A nanobody against a bacterial DUF5666 domain

The starting design is a 114-residue nanobody that sits against strands and loops of a bacterial DUF5666 domain-containing protein. Residues are numbered sequentially along each chain, not by an antibody scheme.

Target: MPNIAVEGDVIAIPGTTPYPPAVSGAWLSGPVTYANYSKVSINGVGVIYEARCTFTFTGVGPTPPGNPVSGTEDLTLSAGDTAVNGAQSSVLLDGDMETGTYGNQLQVVAPANPAATG

Starting nanobody: QVQLVESGGGLVQAGGSLRLSCAASGSILSINSMGWYRQAPGKQRELVAAITINGHTLYADSVKGRFTLSRDNAKNTVYLQMNSLKPEDTAVYYCNVFDTRDYWGQGTQVTVSS

Co-folded model of the target and the binder:
Amino acid sequence: MPNIAVEGDVIAIPGTTPYPPAVSGAWLSGPVTYANYSKVSINGVGVIYEARCTFTFTGVGPTPPGNPVSGTEDLTLSAGDTAVNGAQSSVLLDGDMETGTYGNQLQVVAPANPAATG
Amino acid sequence: QVQLVESGGGLVQAGGSLRLSCAASGSILSINSMGWYRQAPGKQRELVAAITINGHTLYADSVKGRFTLSRDNAKNTVYLQMNSLKPEDTAVYYCNVFDTRDYWGQGTQVTVSS
């Protein structure tokens, strides 16, 4: 079973696909924000079911050359829901990942501490 | 304002080792994550290694087992120990620090010769 994610366990990775119609530019990640269950924690840190991040693009387009282009992509990484994993998938787990249209990602990196978290 | 000081890049023979460091200083509120990206000429930038505020590390598949990321929280410094270097590791390596926003270093060249 993958480890349960808590606040701080999600990395935002900026993508490399320009926001249309840009031909060049860069994405930057904003803060990762979390949703947790109000009374569920591990070592005083909230267990999360959702992580969100707004990525912001700044670049230039071809028409005219150098024309400024900006944009955003909002990603939401949510605990999955399947008939088999409904209760067990009500929280984010190590390895859960969301990839956006422009290659922006949110990825859970949760601790491998079997003795402490049990 | 966060300032990044990168060091440790250079030229090394294949099979050799290098240790990169990146120290964050300035108006630091709370470091959420630190890590390294790299970009070779004509290629897209890729994540090499990152460490979260909770101390968890993520490595690119191409460097697992050869590279080790560590963090000194007292010094707001991240280290990348690079062992068993290969010519395909040649790239500019960029330190990335997220405090309240992304901060990026100027890059340090790593060149691995055969």
């Amino acid at each position: 079973m993958p480890n349960i994610a808590v606040e701080g366990d999600v990395i935002a990775i900026p993508g490399t696909t320009p926001y249309p119609p840009a031909v060049s530019g860069a994405w930057l990640s904003g803060p990762v924000t979390y949703a947790n269950y109000s009374k569920v924690s591990i070592n005083g840190v909230g267990v999360i079911y959702e992580a969100r991040c707004t990525f912001t693009f700044t670049g230039v387009g071809p028409t005219p050359p150098g024309n400024p282009v900006s944009g955003t992509e909002d990603l939401t990484l949510s605990a999955g829901d399947t008939a088999v994993n409904g209760a067990q998938s009500s929280v984010l787990l190590d390895g859960d990942m969301e990839t956006g249209t422009y290659g922006n990602q949110l990825q859970v990196v949760a601790p491998a501490n079997p003795a402490a978290t049990g | 304002q966060v300032q990044l000081v990168e060091s440790g890049g250079g030229l090394v023979q294949a099979g050799g080792s290098l240790r990169l460091s990146c120290a964050a200083s300035g108006s630091i509120l709370s470091i959420n994550s630190m890590g390294w990206y790299r970009q070779a000429p004509g290629k897209q930038r890729e994540l090499v290694a990152a460490i979260t505020i909770n101390g968890h590390t993520l490595y690119a598949d191409s460097v697992k087992g050869r590279f080790t990321l560590s963090r000194d929280n007292a010094k707001n410094t991240v280290y990348l120990q690079m062992n068993s270097l290969k010519p395909e590791d040649t790239a500019v390596y960029y330190c990335n620090v997220f405090d309240t926003r992304d901060y990026w270093g100027q890059g340090t060249q790593v060149t691995v010769s055969s």

The nanobody's CDR2 lies along target residues E7 to I11 and Q107 to P111, while CDR3 meets S29 to P31. The framework also takes part, with Q44 on target T16, L47 on I13 and W104 on L28. All structures here are computed, and each mutation's effect is inferred from a prediction of the interface, not measured. Mutations are always in the nanobody, and each variant is compared with its parent, the best design so far.

The first variant combines I53→L, N54→D and L58→F in CDR2. In the parent, I53 and N54 rest on target G8, N54 hydrogen-bonds to D9 and the E7 backbone, and L58 touches I11, Q107 and V109. The variant is predicted to bind far worse and has no reliable placement. An aspartate beside acidic E7 and D9 is a plausible cause, though the mutations cannot be separated here.

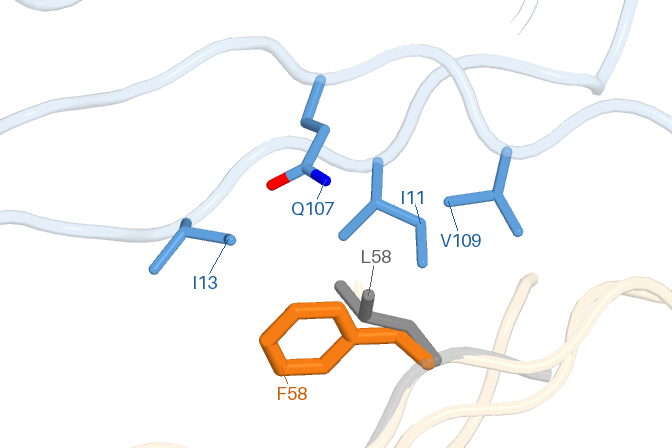
L58→F near target I11, I13, Q107 and V109, with the variant laid onto the parent's pose, the old side chain gray, the new one orange and target residues blue. The close-ups each come from a single predicted structure, whose polar contacts are dashed; the discussion ignores those that don't recur across predictions.

F98→V shrinks a CDR3 side chain that lies against target G30 and P31. It underperforms in silico, and its position on the target becomes uncertain. This parent may depend on the large ring to hold CDR3 against that loop.

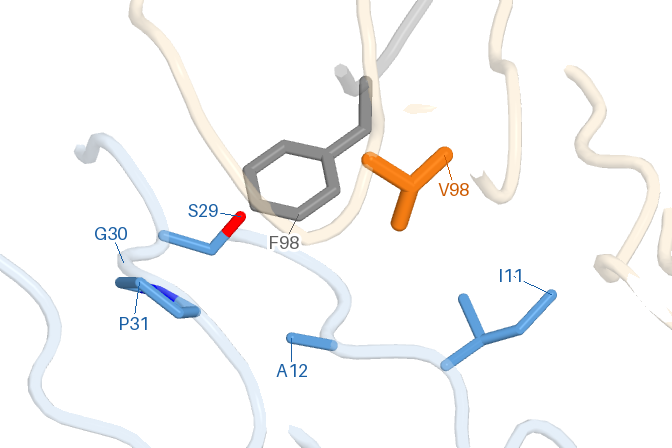
F98→V with target I11, A12 and S29 to P31.

D102→G removes a CDR3 side chain that hydrogen-bonds to target S29, at both its backbone and its side chain. The variant is predicted to bind better and becomes the parent. G102 only grazes L28, and the pose shifts: T52 gains target V109, L58 loses Q107, and F98 leaves G30 and P31. Glycine's small size or flexibility may allow a fit worth more than the lost bonds.

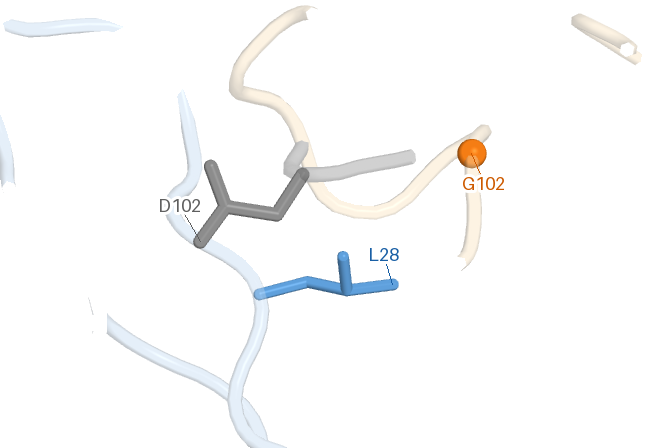
D102→G near target L28, with the old nanobody laid onto the new pose.

Next, L58→K replaces a leucine that now touches only target V109. Lysine outperforms it in silico and is carried forward. K58 keeps V109 and hydrogen-bonds to Q107, while framework R45 gains a bond to the target's P14 backbone. Lysine probably suits this spot because its carbon chain can cover the valine while its amine reaches the glutamine.

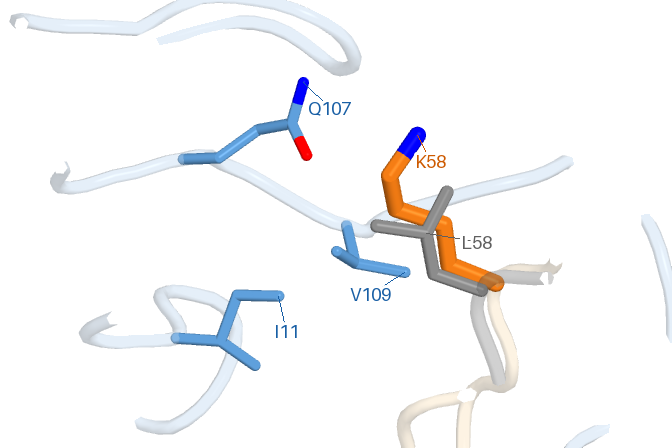
L58→K with target I11, Q107 and V109.

S30→N alters a CDR1 residue with no consistent target contact. Predicted binding is about the same, so the parent stays. Asparagine makes no lasting contact either.

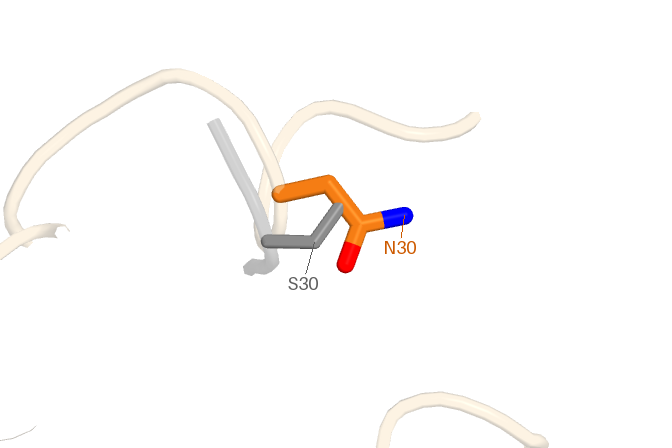
S30→N, with no target residue close enough to draw.

N32→D, F98→V and D99→G come together. N32, in CDR1, has no regular partner, F98 now rests on target I11 and A12, and D99 skims S29. The combination is predicted to bind better and becomes the parent. D32 touches target P31 and hydrogen-bonds to the V32 backbone, while V98 and G99 make only glancing contacts. K58 gains I11, T52 loses V109, and G102 forms a backbone-to-backbone hydrogen bond with S29. A slimmer CDR3 may settle closer to the target, but no single mutation can take the credit. F98→V hurt on its own earlier, so its effect seems to depend on context.

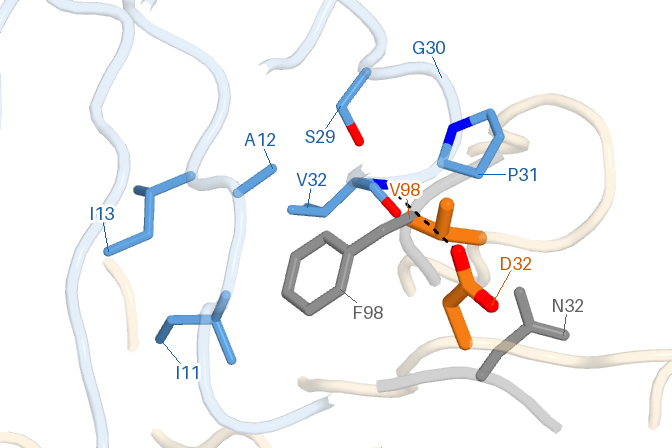
F98→V and N32→D with target I11 to I13 and S29 to V32.

R101→S shortens a CDR3 residue that brushes target L28 and S29. The variant performs on par with the parent in silico and is not adopted. Serine still brushes S29, while the D32 contact with P31 and the K58 contact with I11 drop away. Neither these nor the arginine appear essential.

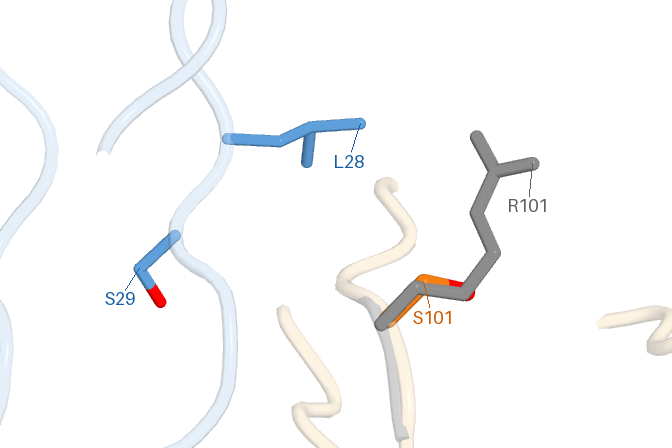
R101→S beside target L28 and S29.

N54→D is now tested alone, replacing the amide that lies on target G8 and bonds to D9 and the E7 backbone. Predicted binding is far worse, with no dependable pose. Aspartate has nearly the same shape, but it lacks the amide's hydrogen-bond donor and brings negative charge to an acidic loop. That could also account for the first variant's result.

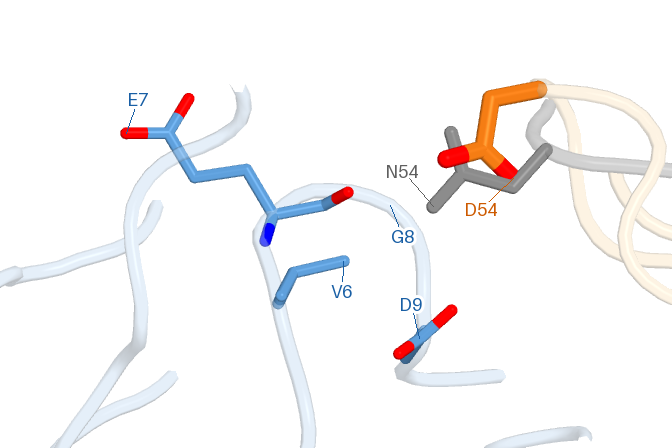
N54→D beside target V6 to D9.

T52→S takes a methyl group from a CDR2 residue resting on target I11. The prediction is essentially unchanged, and threonine stays. Serine still reaches I11, so the methyl seems dispensable.

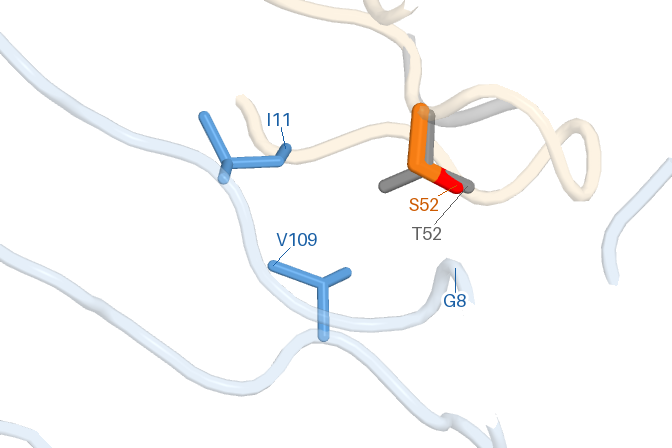
T52→S with target G8, I11 and V109.

Another variant joins G55→D, G99→Q and G102→N. G55, in CDR2, has no stable contact, G99 grazes target P31, and G102 makes the backbone bond to S29. It underperforms by a wide margin in silico. D55 and Q99 find no lasting partner. N102 hydrogen-bonds to S29, much as the original aspartate did, but D32 loses P31, and R45 and W104 lose their bonds to the target backbone at G15 and W27. A side chain at 102 may disturb the surrounding fit, though all three glycines are suspects.

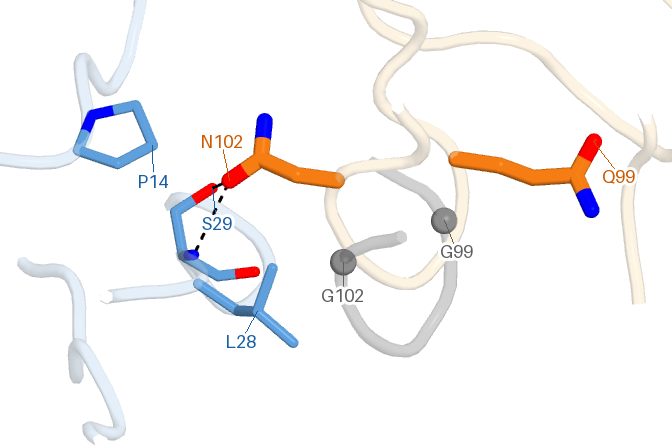
G102→N and G99→Q with target P14, L28 and S29.

G102→H changes only the glycine that bonds to the target's S29 backbone. This variant is predicted to bind far worse. Histidine touches P14, L28 and S29 and hydrogen-bonds to S29, yet D32 loses P31 and R45 loses G15 and T16. The extra local contacts seem to come at the expense of the wider interface.

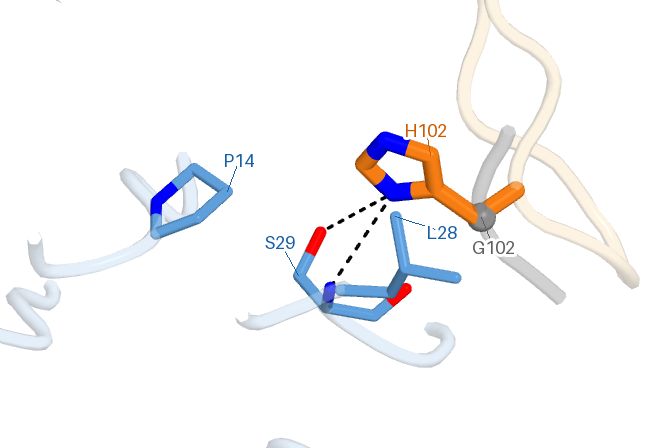
G102→H among target P14, L28 and S29.

T52→N puts an amide in place of the threonine against target I11. In silico it ties with the parent, which is kept. N52 gives up I11, lies against D9 and hydrogen-bonds to the backbones of D9 and V109, apparently an even trade.

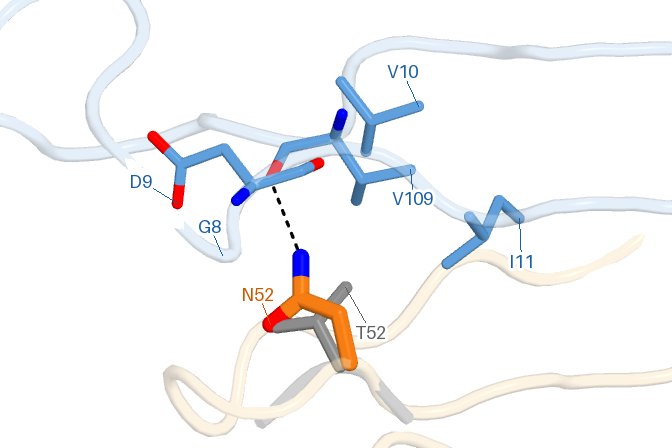
T52→N with target G8 to I11 and V109.

K58→R swaps the lysine that touches target I11, Q107 and V109 and hydrogen-bonds to Q107. Predicted binding hardly moves, and lysine stays. Arginine keeps I11, V109 and the bond to Q107, as might be expected of another long side chain ending in a donor.

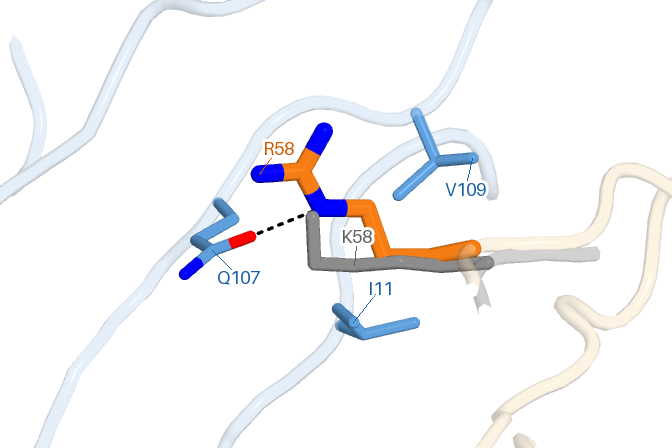
K58→R with target I11, Q107 and V109.

G55→L, H56→F and G99→L all add hydrophobic side chains. G55 makes no steady contact and G99 skims target P31, whereas H56 rests on V109 and P111 and hydrogen-bonds to D9 and the V109 backbone. The variant is predicted to bind worse. F56 spreads over V109 to A112 but cannot form those bonds, L55 finds no partner, and L99 still only skims P31. Losing the histidine's bonds is a likely cost, although the glycine replacements may contribute.

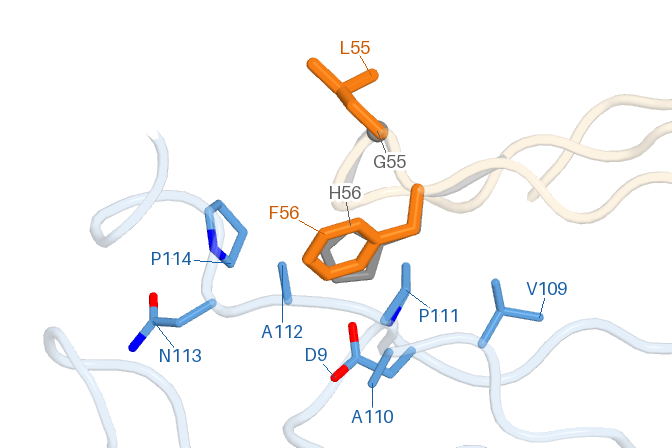
H56→F and G55→L with target D9 and V109 to P114.

T52→I, N54→S and R101→K replace, in turn, the contact with target I11, the amide bonded to E7 and D9, and a light touch on L28 and S29. The result greatly underperforms in silico and cannot be placed with confidence. Positions 52 and 101 have tolerated other changes, so suspicion falls on serine being too short to stand in for N54. The bulkier I52 remains a possible cause.

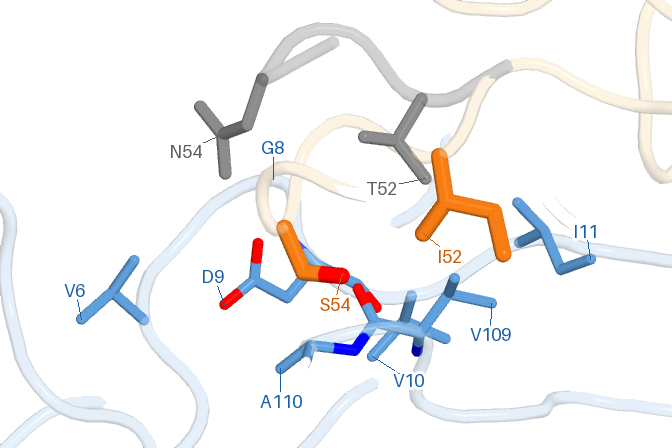
N54→S and T52→I near target G8 to I11, V109 and A110, with the variant laid onto the parent's pose.

K58→L restores the original leucine where lysine spans target I11 and V109 and bonds to Q107. The reversion is predicted to bind far worse. Leucine holds only V109, and the pose shifts. A50 gains target I11 and V98 gains A12, but D32 loses P31, framework Y37 loses I13, and G102 loses its backbone bond to S29. The link to Q107 may help keep the whole nanobody aligned.

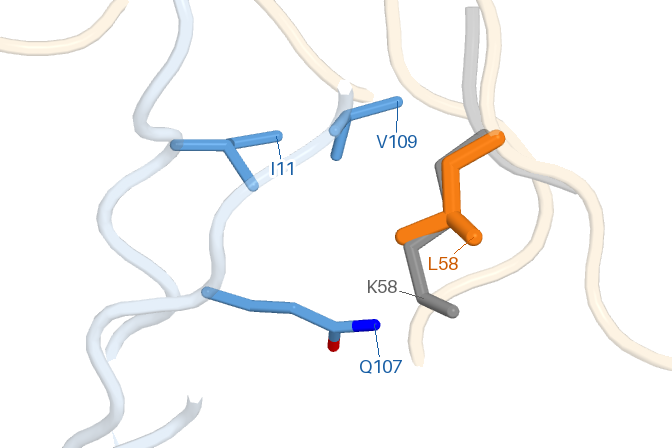
K58→L with target I11, Q107 and V109.

G55→R, G99→F and G102→A replace the glycine with no regular partner, the one grazing target P31 and the one bonded to S29. Predicted binding is much worse. R55 just reaches P114, and F99 only grazes P31. A102 keeps the backbone bond and touches L28 and S29, but D32 loses P31, L47 loses I13, and W104 loses its bond to W27. Even a methyl at 102 may be too much, though this variant does not isolate it.

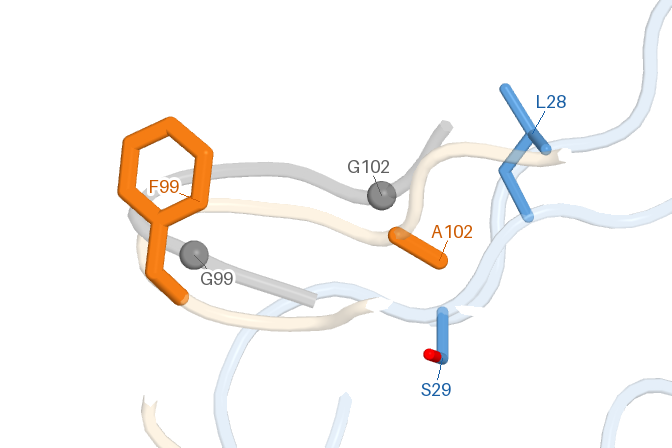
G102→A and G99→F with target L28 and S29.

The best design overall carries N32→D, L58→K, F98→V, D99→G and D102→G. It is predicted to bind far better than the start, and its modelled interface is confident.

Final nanobody: QVQLVESGGGLVQAGGSLRLSCAASGSILSIDSMGWYRQAPGKQRELVAAITINGHTKYADSVKGRFTLSRDNAKNTVYLQMNSLKPEDTAVYYCNVVGTRGYWGQGTQVTVSS

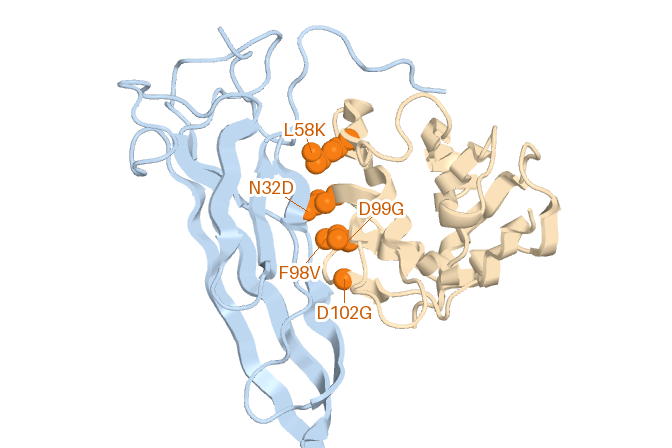
The final complex, with the target pale blue, the nanobody pale orange and the side chains that differ from the start as orange spheres.

Against this target, the predictions favor hydrogen-bond donors in CDR2. Nanobody position 54 prefers asparagine facing target E7 and D9. Position 58 needs a long donor, lysine or arginine, that can cross I11 and V109 to reach Q107. Histidine at 56, bonded to D9 and V109, looks worth keeping, though it was never changed alone. In CDR3 the predictions favor glycine at 102, with its backbone against target S29, while D32, V98 and G99 are supported only as a set. Framework residues Y37, Q44, R45, L47 and W104 complete the modelled interface along target I13 to T16, W27 and L28, but were not varied.

Positions 30 and 101 tolerate the swaps tried, and 52 accepts serine or asparagine. The predictions argue against aspartate at 54, leucine at 58 and added bulk at 102, even when that bulk makes new contacts. Replacing G55 and G99 also calls for caution, since every combination that did so fared worse in silico.